# Recognising a Cyclophilin-like Domain: A Nanobody Case Study

## The starting design and how it sits

The target is a cyclophilin-like domain-containing protein from the Bacteroidota/Chlorobiota group; the sequence used may be one domain of it. The binder is a nanobody, a single antibody domain of 118 residues that reaches its partner mainly through three loops, the complementarity-determining regions CDR1, CDR2 and CDR3. Both chains are numbered sequentially from their first residue. Everything here, structures and outcomes alike, is computed; no binding has been measured in an assay.

Target sequence: MTLISILMPFMMGVMSFLHPATVQTDQKITEKMATNGSKIEGTITAGSETFTVIYQDNPTAKSLLDQMPFTTELEDYAGIEKIFYPDPALSTKDAPEGAEASKGDVMYYAPWGDVAIFYKDFRYAKGLIPIAHIEDISGFVEALASTNTATFDIQN

Starting binder sequence: QVQLQESGGGLVQAGGSLRLSCAASGYTVRDYVNGWYRQAPGKEREFVAAIRRIDKTKYADSVKGRFTISRDNAKNTVYLQMNSLKPEDTAVYYCAAKDIYGEDFDYWGQGTQVTVSS

Modelled complex:
């Protein structure tokens, strides 16, 4: 009855997830993690660049994670976000009435069924549902200058 | 200043077709939700069709399969192709626009009359 089950993949994920070396301020990162419990780490790959994405523990985020891996085209809206349409549509179970977005936030907009990746702050909007955060949003947007497609996957 | 100007309305026989145009200025149609509403005399204004980025569309059940919303981003113009027209399609047709996250359409045209005779 070896403790191999305490294994490298889980230990690596926990280490990465719990490591305080994120680029955000310690207070915001701590508050975000404390309010959302355990979060799943994923990736977005654009061209040859791969970016870390931290998913919230909610039904909407889970329904997107269940579709991975997938590749999609991203389209710019108004110079503040990149969007795509998941198929099938994401769950809105237990979703808040709305939310505001910070730079790097990944949100589901239930009225139209699109996922929006904000690279600038955005005001509160009814129907926005938080699902994830991209750690290096500036790098991600720069990578999209040479491609308009991205591959989403769960980090193993 | 945002302006929306409809054209292409008129009188048509039942079973006929019309194409409405909505010329927009003061905003970029590609970056907004663009839509068509209609209002018959004595009735409330009702939703007809909407389009947003990546040509995602919505239609009222009463017009599905007969009407097609589209746009030409280079001309900053939204279209409504109306086929198999019925007398109950008679109304003033309005084009409208809103921010993607807006609850209501904020910008409206003056309307164009469509009359379908039997």
């Amino acid at each position: 009855m070896t403790l191999i089950s305490i294994l490298m993949p889980f230990m690596m994920g926990v280490m990465s997830f719990l490591h305080p070396a994120t680029v955000q301020t310690d207070q915001k990162i701590t508050e975000k993690m404390a309010t959302n419990g355990s979060k799943i780490e994923g990736t977005i790959t654009a061209g040859s660049e791969t970016f870390t994405v931290i998913y919230q523990d909610n039904p909407t985020a889970k329904s997107l994670l269940d579709q991975m891996p997938f590749t999609t085209e991203l389209e710019d809206y108004a110079g503040i976000e990149k969007i795509f349409y998941p198929d099938p549509a994401l769950s809105t179970k237990d979703a808040p009435e709305g939310a505001e977005a910070s730079k790097g936030d990944v949100m589901y907009y239930a009225p139209w069924g699109d996922v929006a990746i904000f690279y600038k702050d955005f005001r509160y909007a009814k129907g926005l549902i938080p699902i994830a955060h991209i750690e290096d949003i500036s790098g991600f947007v720069e990578a999209l200058a040479s491609t308009n497609t991205a591959t989403f996957d769960i980090q193993n | 200043q945002v302006q929306l100007q409809e054209s292409g309305g008129g009188l048509v026989q039942a079973g006929g077709s019309l194409r409405l145009s909505c010329a927009a200025s003061g905003y970029t149609v590609r970056d907004y939700v663009n839509g068509w509403y209609r209002q018959a005399p004595g009735k409330e204004r009702e939703f007809v069709a909407a389009i947003r980025r990546i040509d995602k569309t919505k239609y009222a059940d009463s017009v599905k399969g007969r009407f097609t919303i589209s746009r030409d981003n280079a001309k900053n113009t939204v279209y409504l192709q109306m086929n198999s027209l019925k007398p109950e399609d008679t109304a003033v047709y309005y084009c409208a626009a809103k921010d993607i996250y807006g609850e209501d359409f904020d910008y409206w045209g003056q309307g164009t009359q469509v009359t379908v005779s039997s």

In the starting design, CDR1 offers Asp31, Tyr32 and Val33. CDR2 carries two adjacent arginines, Arg52 and Arg53, followed by Ile54. CDR3 presents Asp99, Ile100, Tyr101, Gly102 and Glu103. How these loops sit on the target is unclear: the model places the binder without confidence, so no starting contact can be relied on. This design is the first current lead.

## The tip of CDR3

Trial 1 makes one mutation, tyrosine 101 to histidine, near the middle of CDR3. It seems that this mutation, placed in the current lead, is unfavorable to predicted binding. Histidine is smaller and more polar than tyrosine, though still aromatic. Neither version has a trustworthy placement, so the contacts do not explain the result. Tyr101 stays.

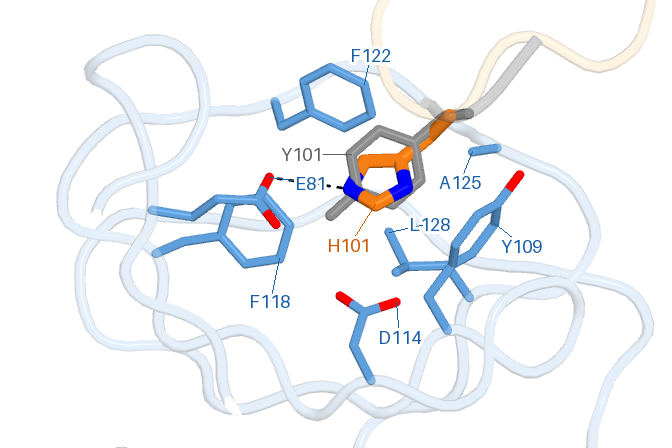
Tyrosine 101 to histidine, with the old side chain in gray, the new one in orange and target residues, including Glu81, Tyr109 and Phe122, in blue. Throughout, dashed lines are the polar contacts of just the one model drawn; the description keeps to bonds found in a majority of the models.

Trial 2 pairs tyrosine 101 to histidine with isoleucine 54 to glycine in CDR2. According to the prediction, the double variant binds the target worse than the current lead. Glycine removes the whole greasy side chain of Ile54 and makes the loop more flexible. The pose remains uncertain before and after, and the pair cannot show what the glycine does alone. The lead is unchanged.

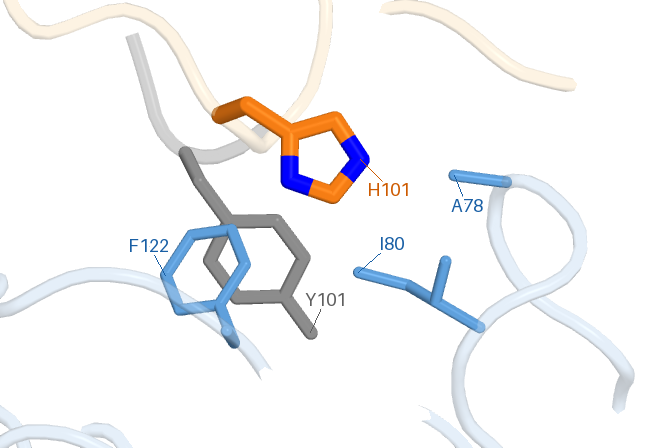
Tyrosine 101 to histidine, with the old binder laid onto the new pose, near target residues Ala78, Ile80 and Phe122.

Trial 3 keeps histidine at 101 and adds isoleucine 100 to proline. Due to these two mutations, the modelled interaction is undermined. Proline restricts the backbone and is a smaller nonpolar group than isoleucine, so it could disturb the loop's shape; that is only a possibility, since no reliable contacts are seen in either version. Ile100 and Tyr101 both stay.

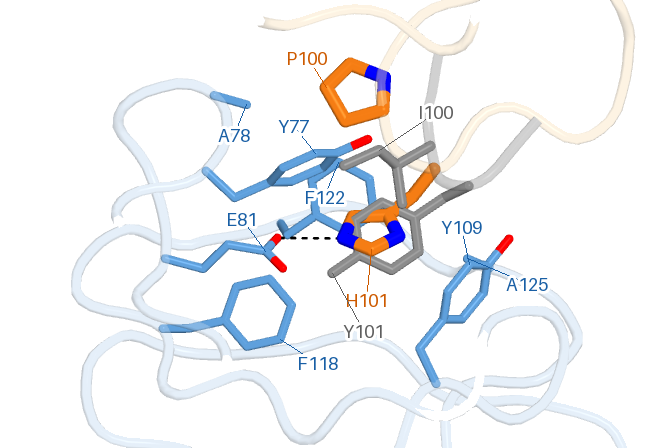
Tyrosine 101 to histidine and isoleucine 100 to proline, near target residues Tyr77, Ala78, Glu81 and Tyr109.

## Across the three loops

Trial 4 combines arginine 52 to tryptophan in CDR2 with glycine 102 to glutamate in CDR3. Carrying both, the binder forms an interaction with the target that is predicted to be weaker than that of the current lead. One mutation trades a positive charge for a large aromatic ring, while the other adds a negative charge where there was no side chain. Without a dependable pose, neither can be singled out. The lead stands.

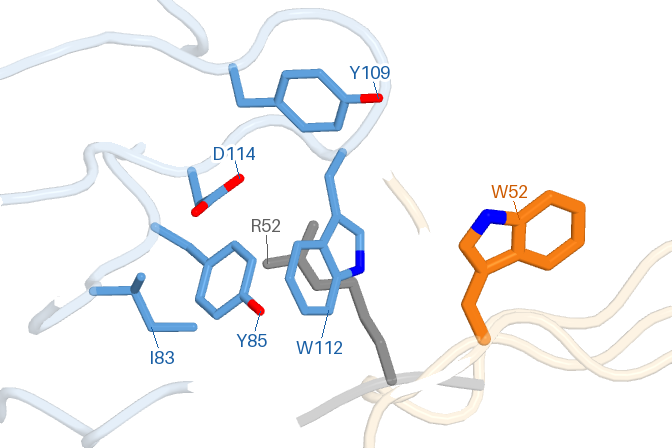
Arginine 52 to tryptophan, near target residues Tyr85, Tyr109, Trp112 and Asp114.

Trial 5 joins aspartate 31 to leucine in CDR1 with glycine 102 to threonine in CDR3. Carrying the two mutations, the binder is probably a weaker binder than the current lead, by the model's estimate. Leucine replaces a charged group with a greasy one, and threonine adds a small polar side chain. The placement is again too uncertain to say which matters, and both original residues are retained.

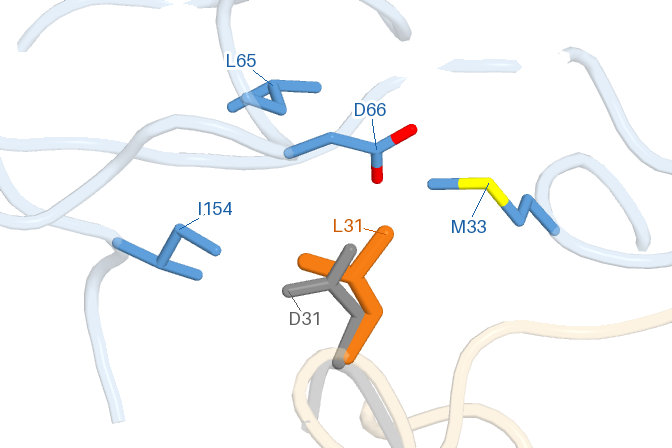
Aspartate 31 to leucine, with the old binder laid onto the new pose, near target residues Met33, Leu65, Asp66 and Ile154.

Trial 6 tests position 102 by itself: glycine 102 to isoleucine. It seems that this mutation, placed in the current lead, is unfavorable to predicted binding. Here the loss does belong to the change at 102. A bulky, branched side chain may suit this point of CDR3 poorly, perhaps because glycine gives the loop more freedom, but no confident contact confirms it. Gly102 remains.

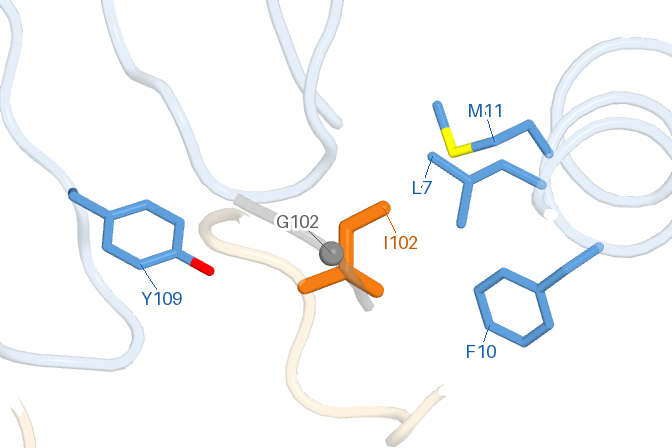
Glycine 102 to isoleucine, with the old binder laid onto the new pose, near target residues Leu7, Phe10, Met11 and Tyr109.

Trial 7 changes valine 33 to tryptophan in CDR1 and arginine 52 to methionine in CDR2. According to the prediction, this variant binds the target worse than the current lead. The first mutation greatly enlarges a nonpolar side chain; the second keeps a long side chain but removes its charge. The contacts are unresolved on both sides of the comparison, so the two effects cannot be separated. The lead is kept.

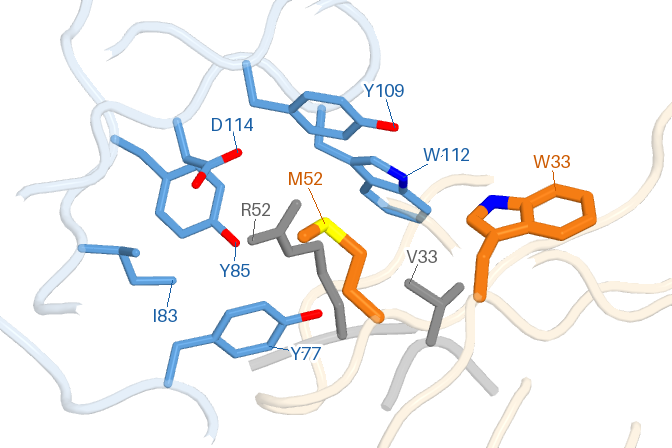
Valine 33 to tryptophan and arginine 52 to methionine, near target residues Tyr77, Tyr109, Trp112 and Asp114.

## CDR3, from Asp99 to Tyr101

Trial 8 changes tyrosine 101 to tryptophan. Due to this mutation, the computed interaction is undermined. Tryptophan stays aromatic but is larger and lacks tyrosine's hydroxyl group. Extra aromatic surface evidently brings no predicted benefit here, though the unsettled pose gives no clear reason. Tyr101 stays.

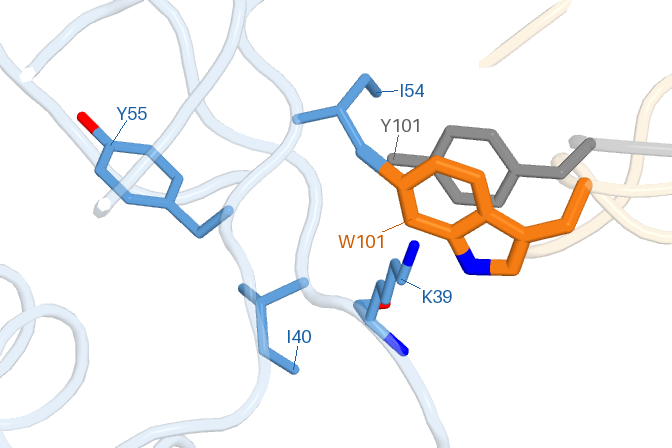
Tyrosine 101 to tryptophan, with the old binder laid onto the new pose, near target residues Lys39, Ile40, Ile54 and Tyr55.

Trial 9 sets aspartate 99 to histidine beside tyrosine 101 to lysine. Carrying both, the binder forms an interaction with the target that is modelled as weaker than that of the current lead. Together they remove a negative charge and an aromatic ring and add a positive charge, a large shift in the character of CDR3. Which part does the harm cannot be read from such uncertain placements. Neither mutation is carried forward.

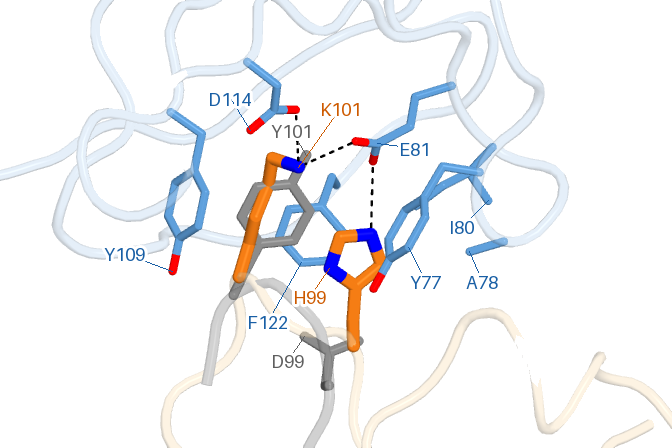
Aspartate 99 to histidine and tyrosine 101 to lysine, near target residues Tyr77, Glu81, Tyr109 and Asp114.

Trial 10 changes isoleucine 100 to leucine. Carrying it, the binder is probably no different a binder from the current lead, as far as the prediction can tell. Leu100 rests against the target's Tyr77, whereas Ile100 has no dependable contact in the lead. The two side chains are equally greasy and nearly the same size, which may be why the exchange matters so little. The lead keeps its isoleucine.

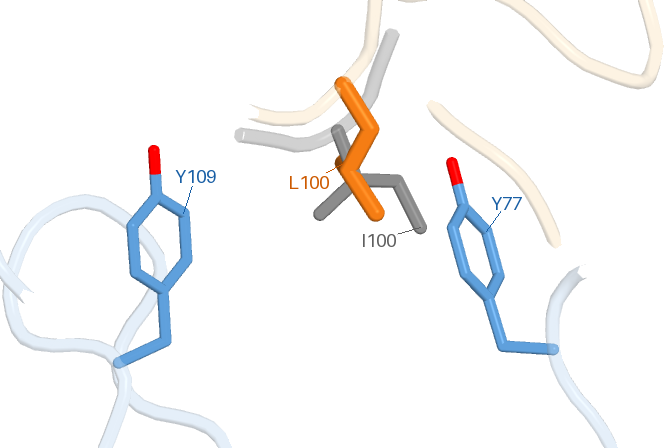
Isoleucine 100 to leucine, near target residues Tyr77 and Tyr109.

## CDR2 and its neighbour in CDR1

Trial 11 changes arginine 52 to tyrosine. It seems that this mutation, placed in the current lead, is unfavorable to predicted binding. Tyrosine can stack and hydrogen-bond but lacks arginine's positive charge, so the charge may matter. With no firm pose in either version, that remains a guess. Arg52 stays.

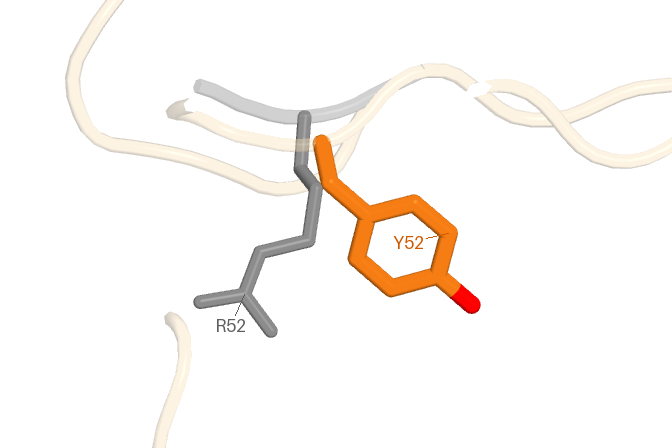
Arginine 52 to tyrosine, with the old binder laid onto the new pose; no target residue lies close enough to be drawn.

Trial 12 pairs valine 33 to alanine with isoleucine 54 to leucine. According to the prediction, the variant binds the target worse than the current lead. Alanine trims a nonpolar side chain in CDR1, while leucine merely reshapes one in CDR2. The contacts stay undefined and the pair is not separated, so the cause is open. Both original residues remain.

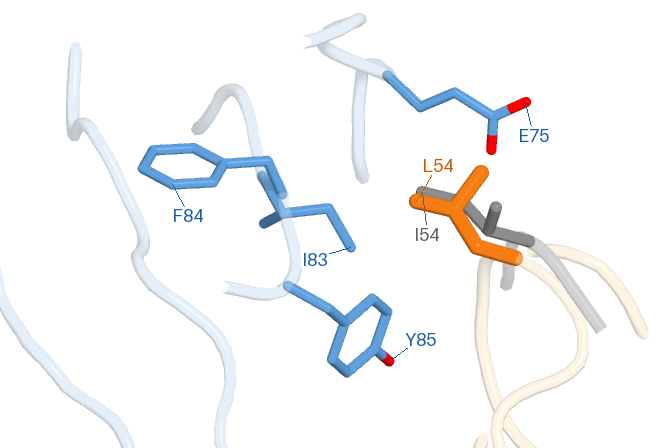
Isoleucine 54 to leucine, near target residues Glu75, Ile83, Phe84 and Tyr85.

## Positions 53 and 101

Trial 13 combines arginine 53 to glycine in CDR2 with tyrosine 101 to histidine in CDR3. Due to this pair, the predicted interaction is reinforced by a large margin, and the variant becomes the current lead. The binder now has a usable pose. Gly53 lies lightly against the target's Glu75 and Tyr77. His101 hydrogen-bonds to Glu81, packs against Glu81, Tyr109 and Phe122, and makes a backbone hydrogen bond to Tyr109. A polar aromatic ring plausibly suits this mix of acid and aromatic residues. Yet histidine 101 alone was predicted to be worse in the starting design, so it is not sufficient by itself. Whether glycine 53 would be is untested, and the gain belongs to the pair.

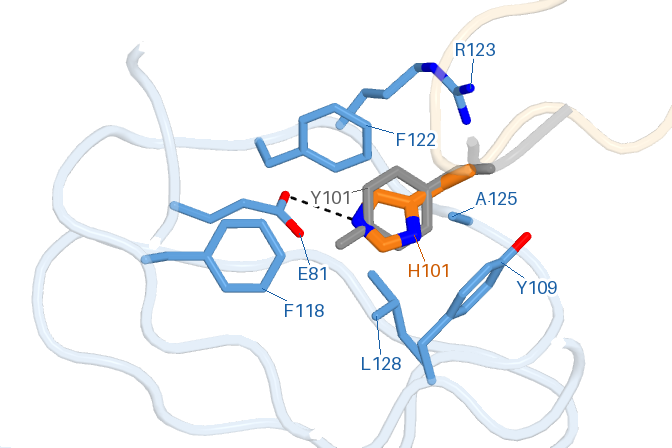
Tyrosine 101 to histidine, near target residues Glu81, Tyr109, Phe118 and Phe122.

## The turn of CDR2

Trial 14 changes arginine 52 to glutamate. Carrying it, the binder forms an interaction with the target that is predicted to be far weaker than that of the current lead. Arg52 forms a salt bridge with the target's Asp114 and packs on Tyr77, Tyr109 and Trp112. With glutamate, the confident pose disappears. The likely reason is charge: a negative side chain would face a negative aspartate. Arg52 is retained.

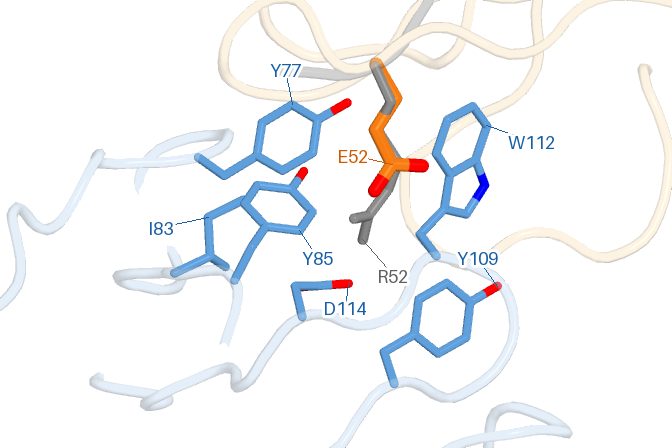
Arginine 52 to glutamate, with the variant laid onto the earlier design's pose, near target residues Tyr77, Tyr109, Trp112 and Asp114.

Trial 15 changes isoleucine 54 to glycine, now beside Gly53 and with His101 in place. Carrying it, the binder is probably a stronger binder than the current lead, and it takes over that role. Ile54 packs on the target's Glu75 and makes a backbone hydrogen bond to it; Gly54 gives up the packing but keeps the bond. Elsewhere, Gly53 gains a backbone hydrogen bond to Tyr85, and Ile100 now packs on Ala78. A greasy side chain against a charged glutamate is probably little loss.

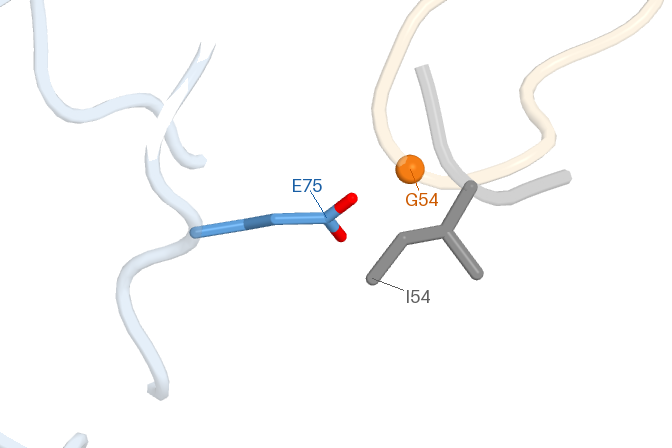
Isoleucine 54 to glycine, near target residue Glu75.

Trial 16 changes arginine 52 to asparagine. It seems that this mutation, placed in the current lead, is highly unfavorable to predicted binding. Asn52 hydrogen-bonds to the target's Tyr85 and still packs on Trp112, but the salt bridge with Asp114 and the packing on Tyr77 and Tyr109 are gone. Backbone hydrogen bonds from Tyr32 to Tyr77, Gly53 to Tyr85 and Gly54 to Glu75 are lost as well. Asparagine is shorter and uncharged, so it probably cannot replace arginine's reach and charge. Arg52 stays.

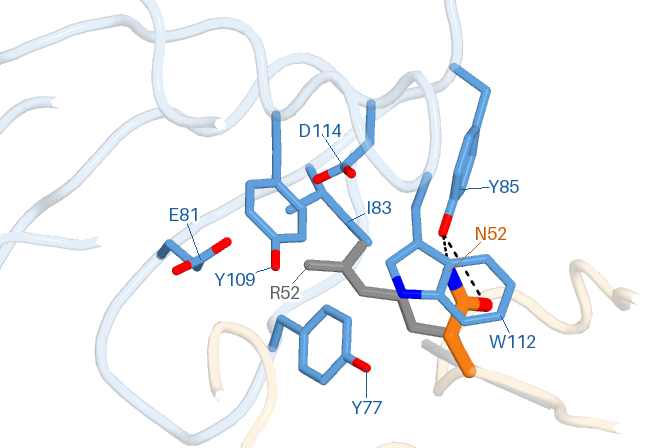
Arginine 52 to asparagine, near target residues Tyr77, Tyr85, Trp112 and Asp114.

## The final complex

The best design is the lead from trial 15, which differs from the start by glycine 53, glycine 54 and histidine 101. It is predicted to bind far better than the starting design, and its modelled interface is confident.

Final binder sequence: QVQLQESGGGLVQAGGSLRLSCAASGYTVRDYVNGWYRQAPGKEREFVAAIRGGDKTKYADSVKGRFTISRDNAKNTVYLQMNSLKPEDTAVYYCAAKDIHGEDFDYWGQGTQVTVSS

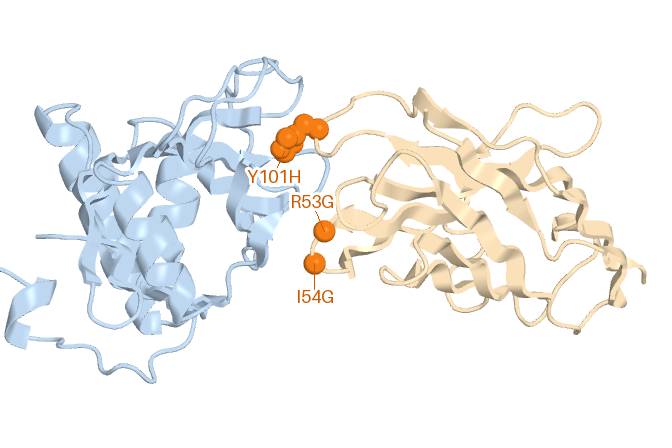
The whole final complex, with the target in pale blue, the binder in pale orange and the side chains that differ from the start as orange spheres.

## What this target wants from a binder

The predictions favor a positive, far-reaching side chain at position 52. Arginine there meets the target's Asp114 and lies among Tyr77, Tyr109 and Trp112. Every replacement tried is predicted to be worse, though tryptophan and methionine were tested only alongside other mutations.

Next to it, the predictions favor a slim turn. Glycine 54 helps once glycine 53 and histidine 101 are present, and both glycines make backbone hydrogen bonds to the target. Around them, Lys58 hydrogen-bonds to the backbone of Pro111, while Val33, Ala50, Lys56 and Lys58 all pack on Trp112.

In CDR3, histidine 101 suits the pocket of Glu81, Tyr109, Phe118 and Phe122, but its support comes only in company with glycine 53. Position 100 wants a medium-sized greasy side chain against Tyr77, Ala78 and Ile80; isoleucine and leucine score alike in the starting design. Negative charges at the edges also fit: Asp99 pairs with the target's Arg123, and Glu103 with Lys126. In CDR1, Asp31 hydrogen-bonds to the backbone of Ala78.

The clearest thing to avoid is losing the positive charge at 52, above all by reversing it. Isoleucine at 102 is also disfavored. The cautions against proline at 100, or against changing Val33, Asp31 or Asp99, are weaker, because those mutations were tried only in pairs and before the pose was confident. The broader lesson is that a mutation's predicted value depends on its surroundings: histidine 101 looks unhelpful beside Arg53, yet belongs to the best design beside Gly53.